# Fitting a nanobody to the helices and loops of a VapC toxin

The site on this bacterial VapC family toxin, from a type II toxin-antitoxin system, poses a problem of mixed chemistry. Leucines, isoleucines and alanines lie among aspartates, an arginine and exposed backbone. A binder has to cover nonpolar surface while leaving the polar groups with either water or a hydrogen-bond partner.

Target sequence: MRLLLDTNVLLWTLAGSPRIDSVRELILSEESEIFVSTASWWEIAIKASIGKLDADVKTLRIAANDSGFFDLPVLGVHTETLSNLPLLHRDPFDRLIVAQAITEPMRLLTSDAALGAYSALVHRI

Starting nanobody (VHH, 115 residues): QLQLVESGGGLVQAGGSMRLSCAASRNPFPIYMGWHRQAPGKQRELVAKIIAFRPNYADSVKGRFTISRDNTKNTVYLQMNSLKVEDTAVYYCAAITMSSPTLYWGQGTQVTVSS

Computed backbone of the complex, before any changes:
């Protein structure tokens, strides 16, 4: 199963947070392939640069790679899907990540209740 | 600054068992926690690590040692079974936080396996 993590779920997974306990077994399954969007790395970099998050993107990318997570680059086709999404949610990173999940397709793991309205592929944790 | 508090260790007979604990005393949560060991006259070597709840082990301890993490206590454990004299070493807890590639070390705890 191909799983896409949103930015918060990514950070919680790498940090071993109990917040991902409901999906821990799914994330750890050998049959799961875990993907991380470049949009999440960009969001982390922005938040770090403005002091909203104490994080080093290089350190986090190394940890994700060591955990066997795959990078998912943002491609033009993802933006085509994004342009067709209704404006139910204003966070541009989340909307792009949802569009990627729909396009590939992948199951998106998120804690954000608002994203569930976009697609049955959204798994609220 | 991240601080690591180790407990466990001591003297154990070959074939015995021992459990080491390491608590991280500060936020942010470590993204990596692990155990390394250093025998006299040897280089420090990785024993076990856990990232994103995935354990990895050195070949010399696979099937005998188990690393686990308690998400609620920010604590990592090393269960050591079927201990051998060659497992005798100072065992160090190690961690990396999300904010820096710096590896933080505990003070170490001696494990001595007698025959």
């Amino acid at each position: 199963m191909r799983l896409l993590l949103d930015t918060n779920v990514l950070l919680w997974t790498l940090a071993g947070s109990p917040r991902i306990d409901s999906v821990r077994e799914l994330i750890l399954s050998e049959e799961s392939e875990i993907f991380v969007s470049t949009a999440s790395w960009w969001e982390i970099a922005i938040k770090a640069s403005i002091g909203k998050l104490d994080a080093d993107v290089k350190t986090l990318r190394i940890a994700a790679n060591d955990s066997g997570f795959f990078d998912l680059p943002v491609l033009g086709v993802h933006t085509e899907t994004l342009s067709n999404l209704p404006l139910l949610h204003r966070d541009p990173f989340d909307r792009l990540i949802v569009a990627q999940a729909i396009t590939e397709p992948m199951r998106l793991l998120t804690s954000d209740a608002a994203l569930g309205a976009y697609s049955a592929l959204v798994h609220r944790i | 600054q991240l601080q690591l508090v180790e407990s466990g260790g001591g003297l154990v007979q070959a074939g015995g068992s021992m459990r080491l604990s390491c608590a991280a005393s500060r936020n942010p949560f470590p993204i990596y926690m692990g155990w390394h060991r250093q025998a006299p006259g040897k280089q420090r070597e990785l024993v076990a690590k856990i990232i994103a709840f995935r354990p990895n082990y050195a070949d010399s301890v696979k099937g005998r040692f188990t690393i686990s993490r308690d998400n609620t206590k920010n604590t990592v454990y090393l269960q050591m079974n079927s201990l051998k004299v060659e497992d005798t070493a100072v065992y160090y807890c190690a961690a990396i936080t999300m904010s820096s590639p710096t590896l933080y070390w505990g003070q170490g705890t001696q494990v001595t396996v007698s025959s």

All structures and binding outcomes here are computed predictions, not measurements. Numbering runs sequentially along each chain and follows no antibody scheme.

At the start, the binder's CDR1 places Phe29 against target Ala15, and Ile31 against target Leu14, Ala15 and Leu60. CDR2 contributes Ala52, Phe53 and Arg54. In CDR3, Met98 shares a backbone hydrogen bond with target Asp56 and touches target Leu60, while Ser99 meets target Asp54. Framework Arg69 and Asn71 hydrogen-bond to the target's Ala15 backbone and Asp21, respectively. Each mutant is built from, and compared with, the best design so far, called the reference.

## CDR2 and the target's helices

The thing to know about phenylalanine 53 to isoleucine is that it is predicted to strengthen the interaction. In CDR2, Phe53 lies against target Gly16, Ile20, Arg24 and Leu28. Ile53 gives up Gly16, keeps the others and adds Thr13 and Ile27, suggesting that a compact, branched side chain fits this largely aliphatic patch better than a flat ring. Nearby, binder Arg54 moves a backbone-directed hydrogen bond from target Ile27 to Leu28, while binder Ile31 and Ala52 lose target Ala15 and Thr13, respectively. This mutant becomes the reference.

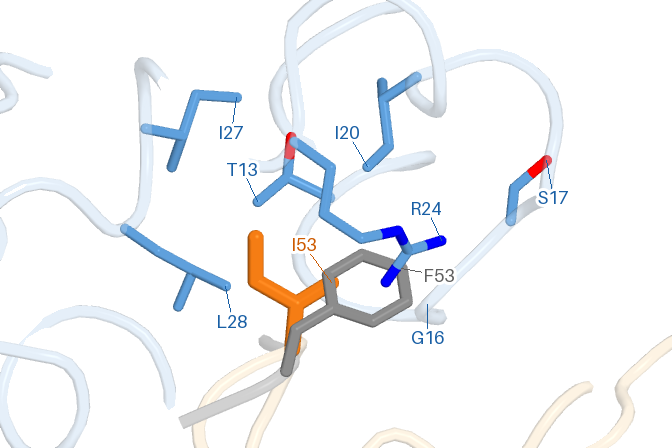
Phenylalanine 53 to isoleucine, with the old side chain gray, the new one orange, and target Thr13, Gly16, Ser17, Ile20, Arg24, Ile27 and Leu28 blue. In every panel, a dashed line is a polar contact in that particular model; the text goes by what most predictions agree on, which may be fewer bonds.

If isoleucine 53 to arginine is tested, it is expected to come out far behind the reference. Ile53 sits among target Thr13, Ile20, Arg24, Ile27 and Leu28, but the mutant cannot be placed reliably, so there are no new contacts to read. A long, positive side chain is probably hard to accommodate amid hydrocarbon and beside target Arg24. Ile53 stays.

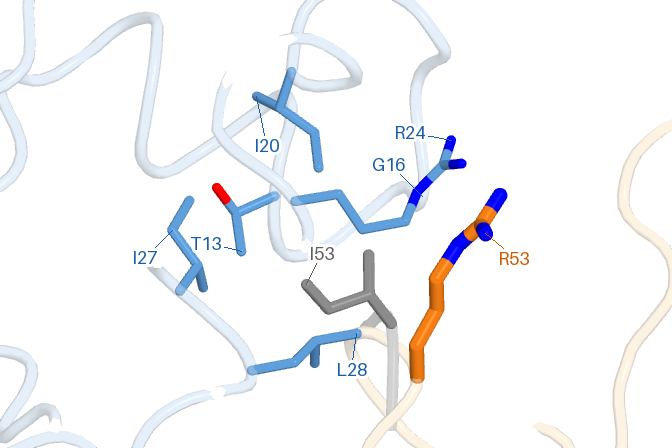
Isoleucine 53 to arginine, shown with target Thr13, Gly16, Ile20, Arg24, Ile27 and Leu28.

Isoleucine 51 to leucine — predicted effect: favorable for binding. Both isomers rest against target Ala63 and Asp66, so this CDR2 residue keeps its partners. The gains appear elsewhere, with binder Asn71 reaching target Pro18 and binder Met98 reaching target Ala55. Moving the side-chain branch away from the backbone may let the nanobody settle a little differently. Leu51 is carried forward.

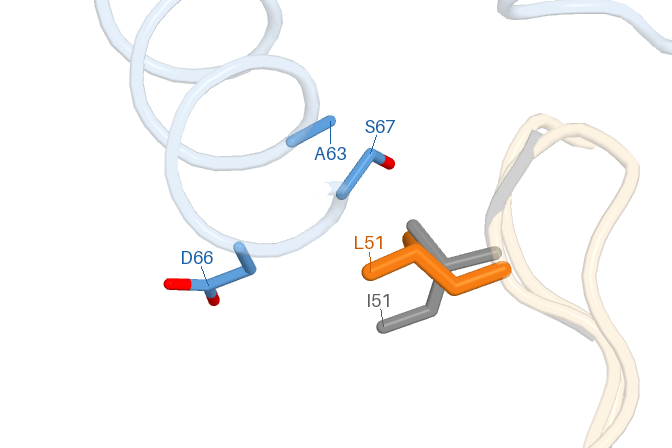
Isoleucine 51 to leucine, beside target Ala63, Asp66 and Ser67.

## CDR3, CDR1 and the surface around target Leu60

In silico, the affinity of the serine 99 to asparagine mutant is on par with the reference. Ser99, in CDR3, touches target Asp54. The longer amide keeps that contact, adds a hydrogen bond to it and reaches target Ala55. The new bond may only repay the cost of taking both groups away from water. The reference keeps Ser99.

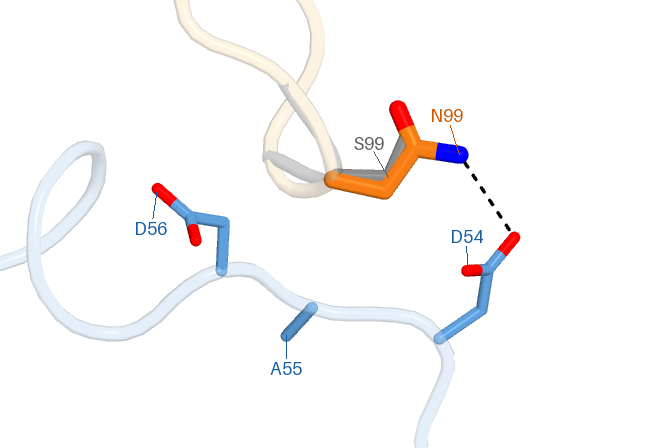
Serine 99 to asparagine, next to target Asp54, Ala55 and Asp56.

The main point about isoleucine 31 to proline is that it greatly weakens the modelled interaction. Ile31, in CDR1, leans on target Leu14 and Leu60, whereas proline only grazes target Leu14 and Ala63. Binder Asn71 also loses target Pro18, and binder Met98 loses target Ala55. Proline restricts the backbone and removes its amide hydrogen, so the damage may come from a distorted loop more than from lost side-chain contact. The edit is dropped.

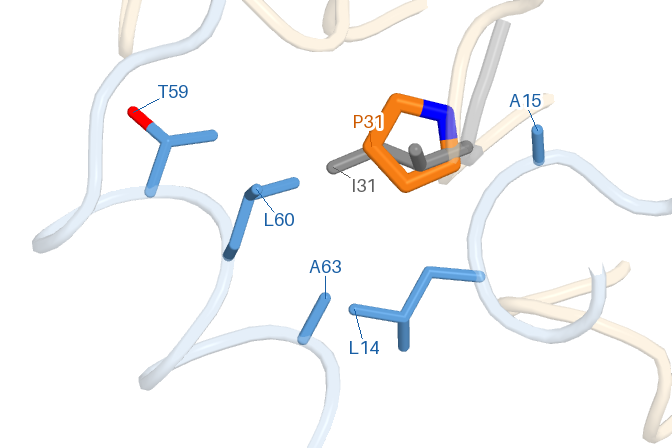
Isoleucine 31 to proline, with target Leu14, Ala15, Thr59, Leu60 and Ala63.

If isoleucine 31 to leucine and arginine 54 to lysine are tested together, the prediction puts them far behind the reference. Binder Leu31 keeps target Leu14 and Leu60 and adds Ala63. Binder Lys54 still touches target Leu28 but lacks arginine's hydrogen bond to its backbone, and binder Met98 trades target Ala55 for Ala15. The missing bond is a plausible cause, but neither edit is tried alone, so the loss cannot be assigned. Neither is kept.

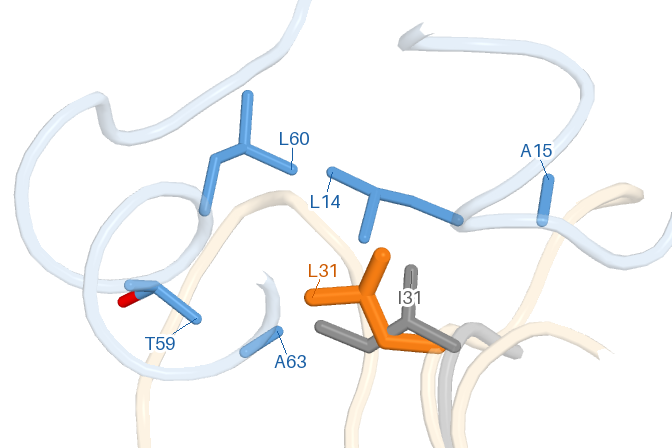
Isoleucine 31 to leucine, one edit of the pair, with target Leu14, Ala15, Thr59, Leu60 and Ala63.

## CDR2 around target Leu28

Arginine 54 to histidine — predicted effect: unfavorable for binding. Binder Arg54 both lies against target Leu28 and hydrogen-bonds to its backbone. Histidine keeps the contact and adds target Phe69, but the bond disappears, as does the contact between binder Met98 and target Ala55. The shorter imidazole probably cannot put a donor where the guanidinium does. The reference is unchanged.

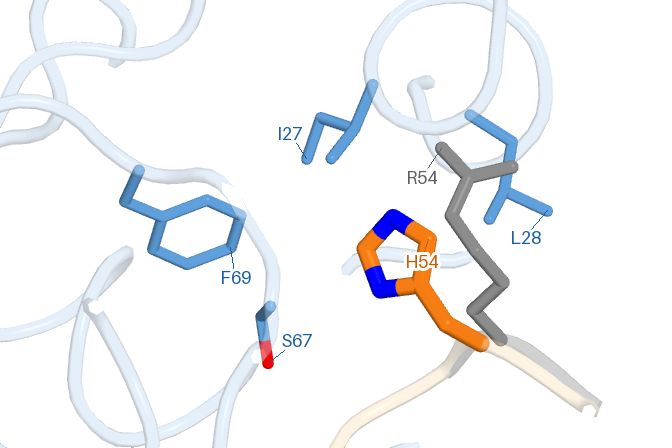
Arginine 54 to histidine, near target Ile27, Leu28, Ser67 and Phe69.

The computed affinity of the arginine 54 to isoleucine mutant declines relative to the reference. Isoleucine, whose side chain cannot donate a hydrogen bond, leaves target Leu28 altogether and touches target Ser67 instead. The lysine, histidine and isoleucine mutants all lack the bond to the Leu28 backbone, which supports the inference that arginine's reach and donor geometry matter here. Arg54 remains.

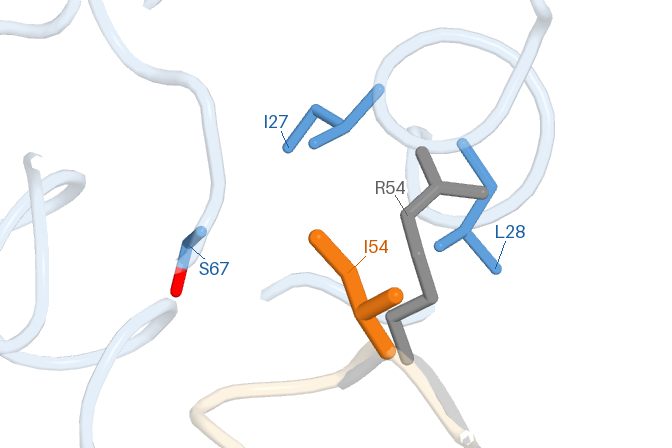
Arginine 54 to isoleucine, near target Ile27, Leu28 and Ser67.

The thing to know about isoleucine 53 to leucine is that it weakens the predicted interaction. Leucine retains target Thr13, Ile20, Arg24, Ile27 and Leu28 and even adds Gly16. Binder Asn71 exchanges its contact with target Pro18 for a hydrogen bond to the backbone of target Ala15. These contacts do not explain the decline, though the patch may prefer isoleucine's branching close to the backbone. Ile53 is retained.

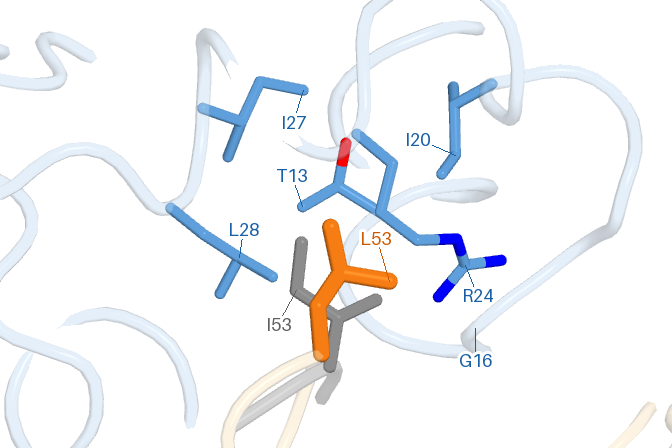
Isoleucine 53 to leucine, among target Thr13, Gly16, Ile20, Arg24, Ile27 and Leu28.

## CDR1 beside target Ala15

If phenylalanine 29 to aspartate and proline 30 to phenylalanine are tested together, they are expected to come out ahead of the reference. Binder residue 29 only brushes target Ala15, before and after. Binder Pro30 is similarly marginal, and Phe30 just skims target Leu14 and Ala15. Over in CDR3, Met98 gains target Leu11. The direct contacts explain little. Replacing the proline or adding a surface charge might alter how CDR1 sits, but neither edit can be credited alone. Both enter the reference.

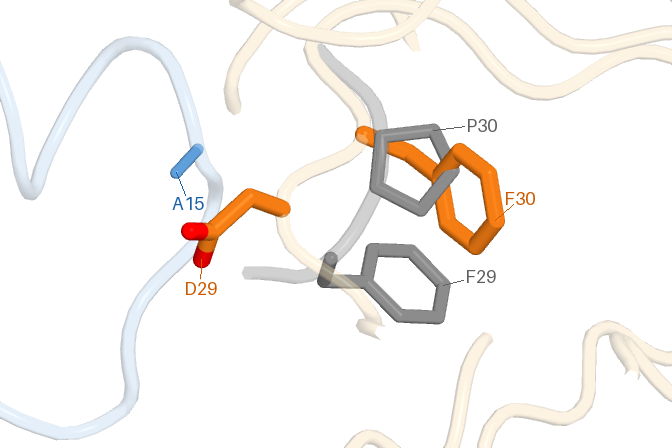
Phenylalanine 29 to aspartate and proline 30 to phenylalanine, beside target Ala15.

## CDR3 along target Asp54 to Thr59

Serine 100 to glycine — predicted effect: neutral for binding. Binder Ser100 makes only glancing contact with target Asp56 and Thr59, and glycine does the same. Removing the hydroxyl and freeing the backbone seem to matter little at this edge of the interface. Ser100 stays.

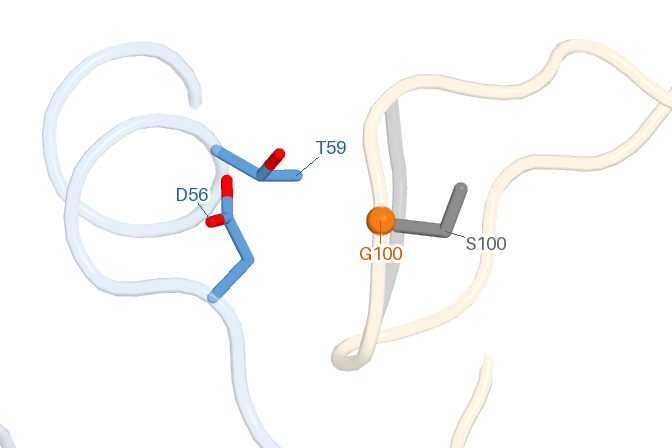
Serine 100 to glycine, with target Asp56 and Thr59.

In silico, the serine 100 to glutamate mutant has about the same affinity as the reference. A negative charge near target Asp56 could be repelled, but glutamate, like serine, hardly engages that residue or target Thr59. Its carboxylate presumably remains in water. The edit is not adopted.

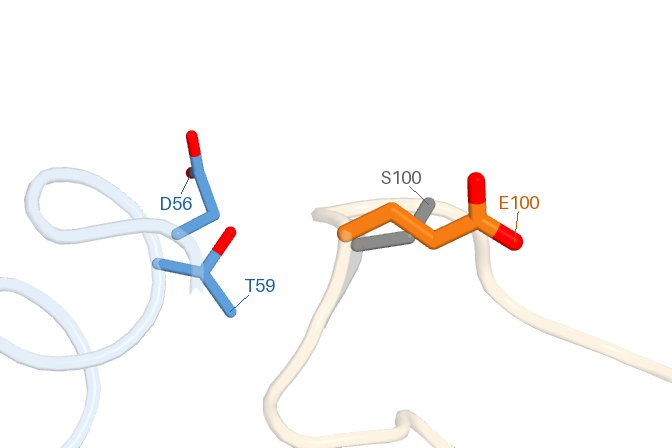
Serine 100 to glutamate, with target Asp56 and Thr59.

What matters about serine 100 to lysine is that it leaves the predicted interaction essentially alone. Lysine could in principle pair with target Asp56, yet its contact with that residue and target Thr59 is as faint as serine's. With neither charge making a difference, binder position 100 appears too peripheral to discriminate. The reference keeps serine.

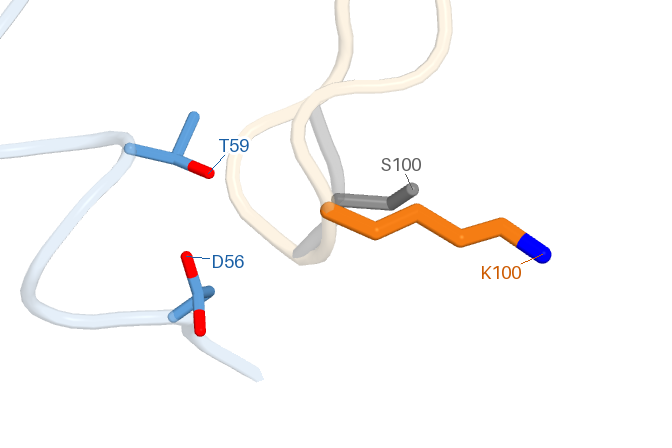
Serine 100 to lysine, with target Asp56 and Thr59.

If serine 99 to lysine is tested, it is predicted to come out level with the reference. Lysine touches target Asp54 as serine does, with no salt bridge evident, and binder Met98 picks up target Ala15. Opposite charges on a water-exposed surface often gain little from proximity alone, which may be the case here. Ser99 stays.

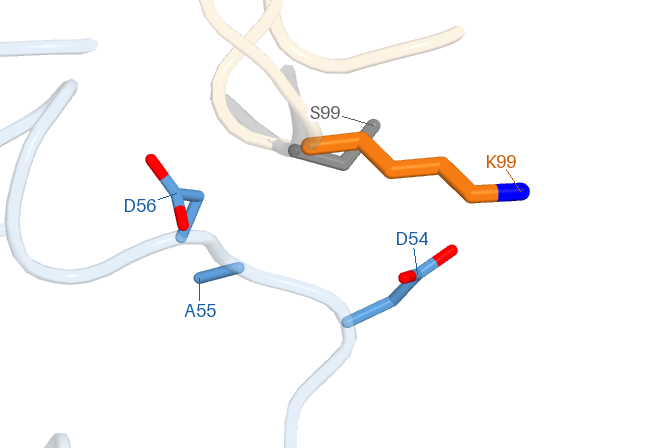
Serine 99 to lysine, next to target Asp54, Ala55 and Asp56.

Proline 101 to serine — predicted effect: neutral for binding. Binder Pro101 lies at the fringe of target Asp56 and Thr59, whereas Ser101 forms a backbone hydrogen bond to Thr59. The benefit of that bond may be offset by a more flexible loop or by lost hydration. The reference retains Pro101.

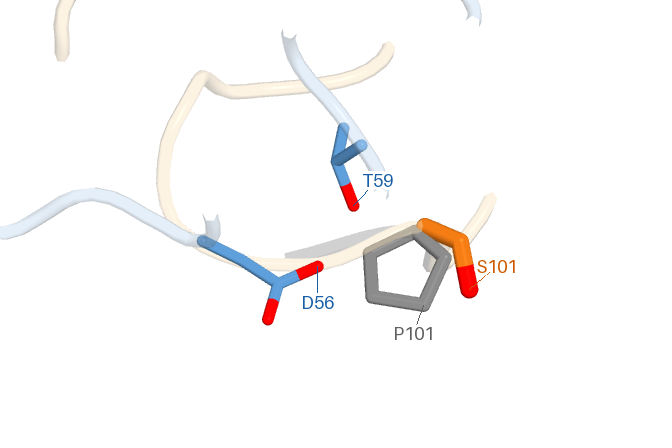
Proline 101 to serine, near target Asp56 and Thr59.

The modelled affinity of the threonine 97 to serine mutant is on par with the reference. With or without its methyl group, this CDR3 residue scarcely meets target Thr59. Binder Asn71 gains a hydrogen bond to the backbone of target Ala15, while binder Met98 loses target Leu11. These shifts may cancel or may both be minor, and Thr97 is kept.

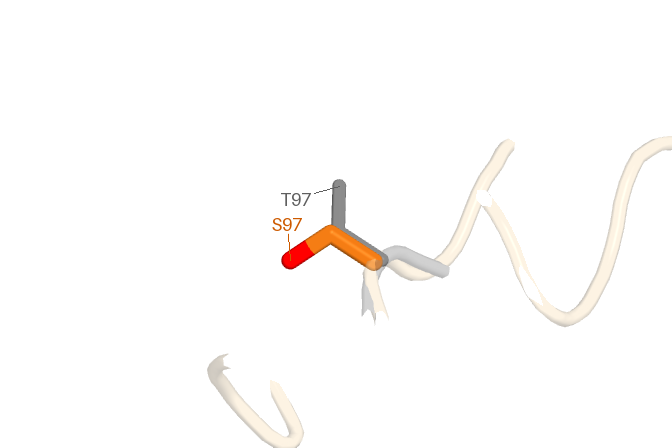
Threonine 97 to serine, with no target residue close enough to be drawn.

## CDR2 and CDR1 around target Leu14

The thing to know about alanine 52 to glutamine combined with isoleucine 53 to aspartate is that the pair is predicted to weaken the interaction severely. In the reference, Ala52 rests on target Leu14 and Ile53 fills the patch around target Ile20, Ile27 and Leu28. The mutant yields no trustworthy bound arrangement. Glutamine may crowd the space that alanine occupies, and aspartate would bring charge onto nonpolar surface, but their effects cannot be separated. Both are discarded.

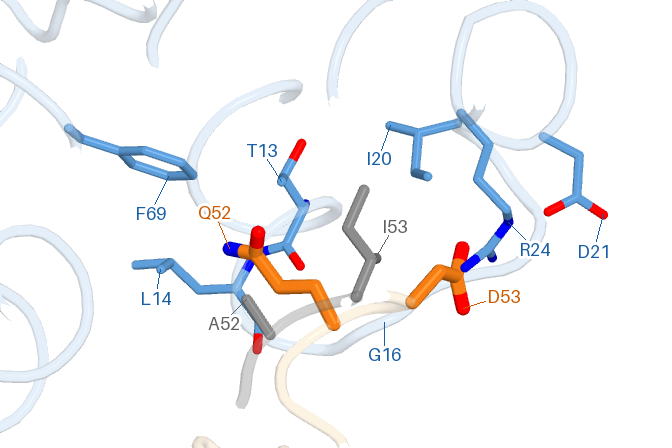
Alanine 52 to glutamine and isoleucine 53 to aspartate, laid onto the reference's pose, with target Thr13, Leu14, Gly16, Ile20, Asp21, Arg24 and Phe69.

If isoleucine 31 to asparagine is tested, it is expected to finish level with the reference. Binder Ile31 at this stage contacts target Leu14, while asparagine contacts target Ala63 instead. Binder Met98 gains target Leu14 and Ala15 and hands its contact with target Ala55 to binder Ser99, which may compensate. That a polar residue is tolerated fits the idea that proline's problem here lies in the backbone, although the neighboring CDR1 residues have since changed. Ile31 stays.

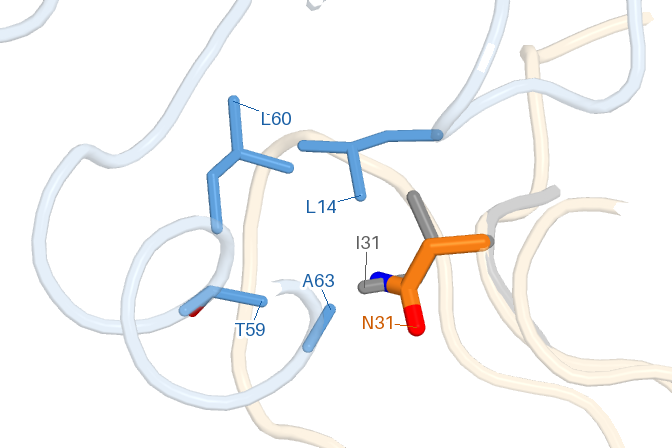
Isoleucine 31 to asparagine, with target Leu14, Thr59, Leu60 and Ala63.

Aspartate 29 to methionine — predicted effect: neutral for binding. Binder Asp29 is barely within reach of target Ala15, and methionine settles against it more fully. Covering so small a side chain apparently earns little, and the negative charge at this position seems dispensable. The reference keeps Asp29.

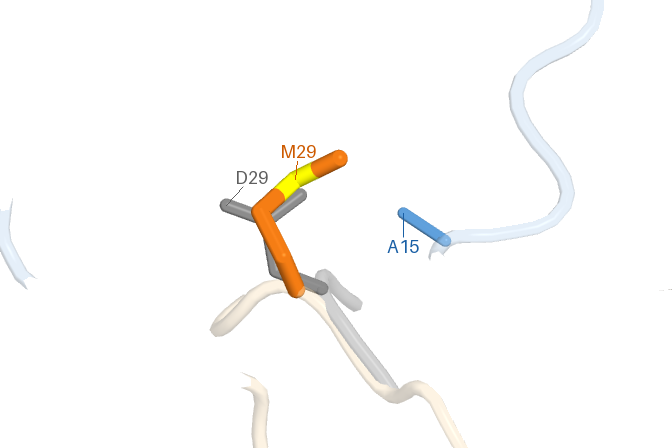
Aspartate 29 to methionine, beside target Ala15.

## The whole interface

The best design overall combines phenylalanine 29 to aspartate, proline 30 to phenylalanine, isoleucine 51 to leucine and phenylalanine 53 to isoleucine. It is predicted to bind far better than the starting nanobody, and its interface is modelled with confidence.

Final sequence: QLQLVESGGGLVQAGGSMRLSCAASRNPDFIYMGWHRQAPGKQRELVAKILAIRPNYADSVKGRFTISRDNTKNTVYLQMNSLKVEDTAVYYCAAITMSSPTLYWGQGTQVTVSS

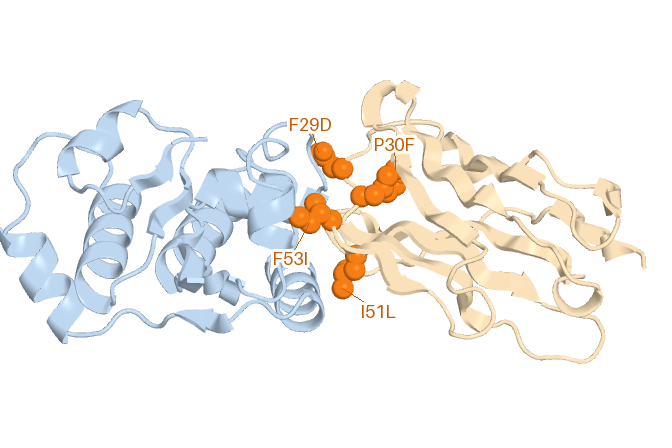
The final complex, with the target pale blue, the binder pale orange and the side chains that differ from the start as orange spheres.

The predictions favor a binder anchored by CDR2. At position 53 they prefer isoleucine, over both phenylalanine and leucine, for the patch of target Thr13, Ile20, Arg24, Ile27 and Leu28. At 54 they prefer arginine, which bonds to the backbone of target Leu28, and at 51 leucine, which ends up against target Asp66. Binder Ala52 and Ile31 cover target Leu14, although asparagine is tolerated at 31. The CDR1 edits at 29 and 30 are favored as a pair, with methionine serving about as well at 29.

Binder Met98 lies against target Leu11, Ala55 and Leu60 and pairs backbone to backbone with Asp56. Framework Arg69 and Asn71 bond to the backbone of target Ala15 and Gly16, respectively. These binder residues are never edited, so the case for keeping them rests on contacts alone. The edits at binder positions 97, 99, 100 and 101 bring no predicted gain, even when they add a charge or a hydrogen bond.

The predictions argue against charge at binder position 53, proline at 31 and replacing Arg54. They favor a closely fitted aliphatic side chain on the target's nonpolar patch, with a long hydrogen-bond donor beside it reaching the target's backbone.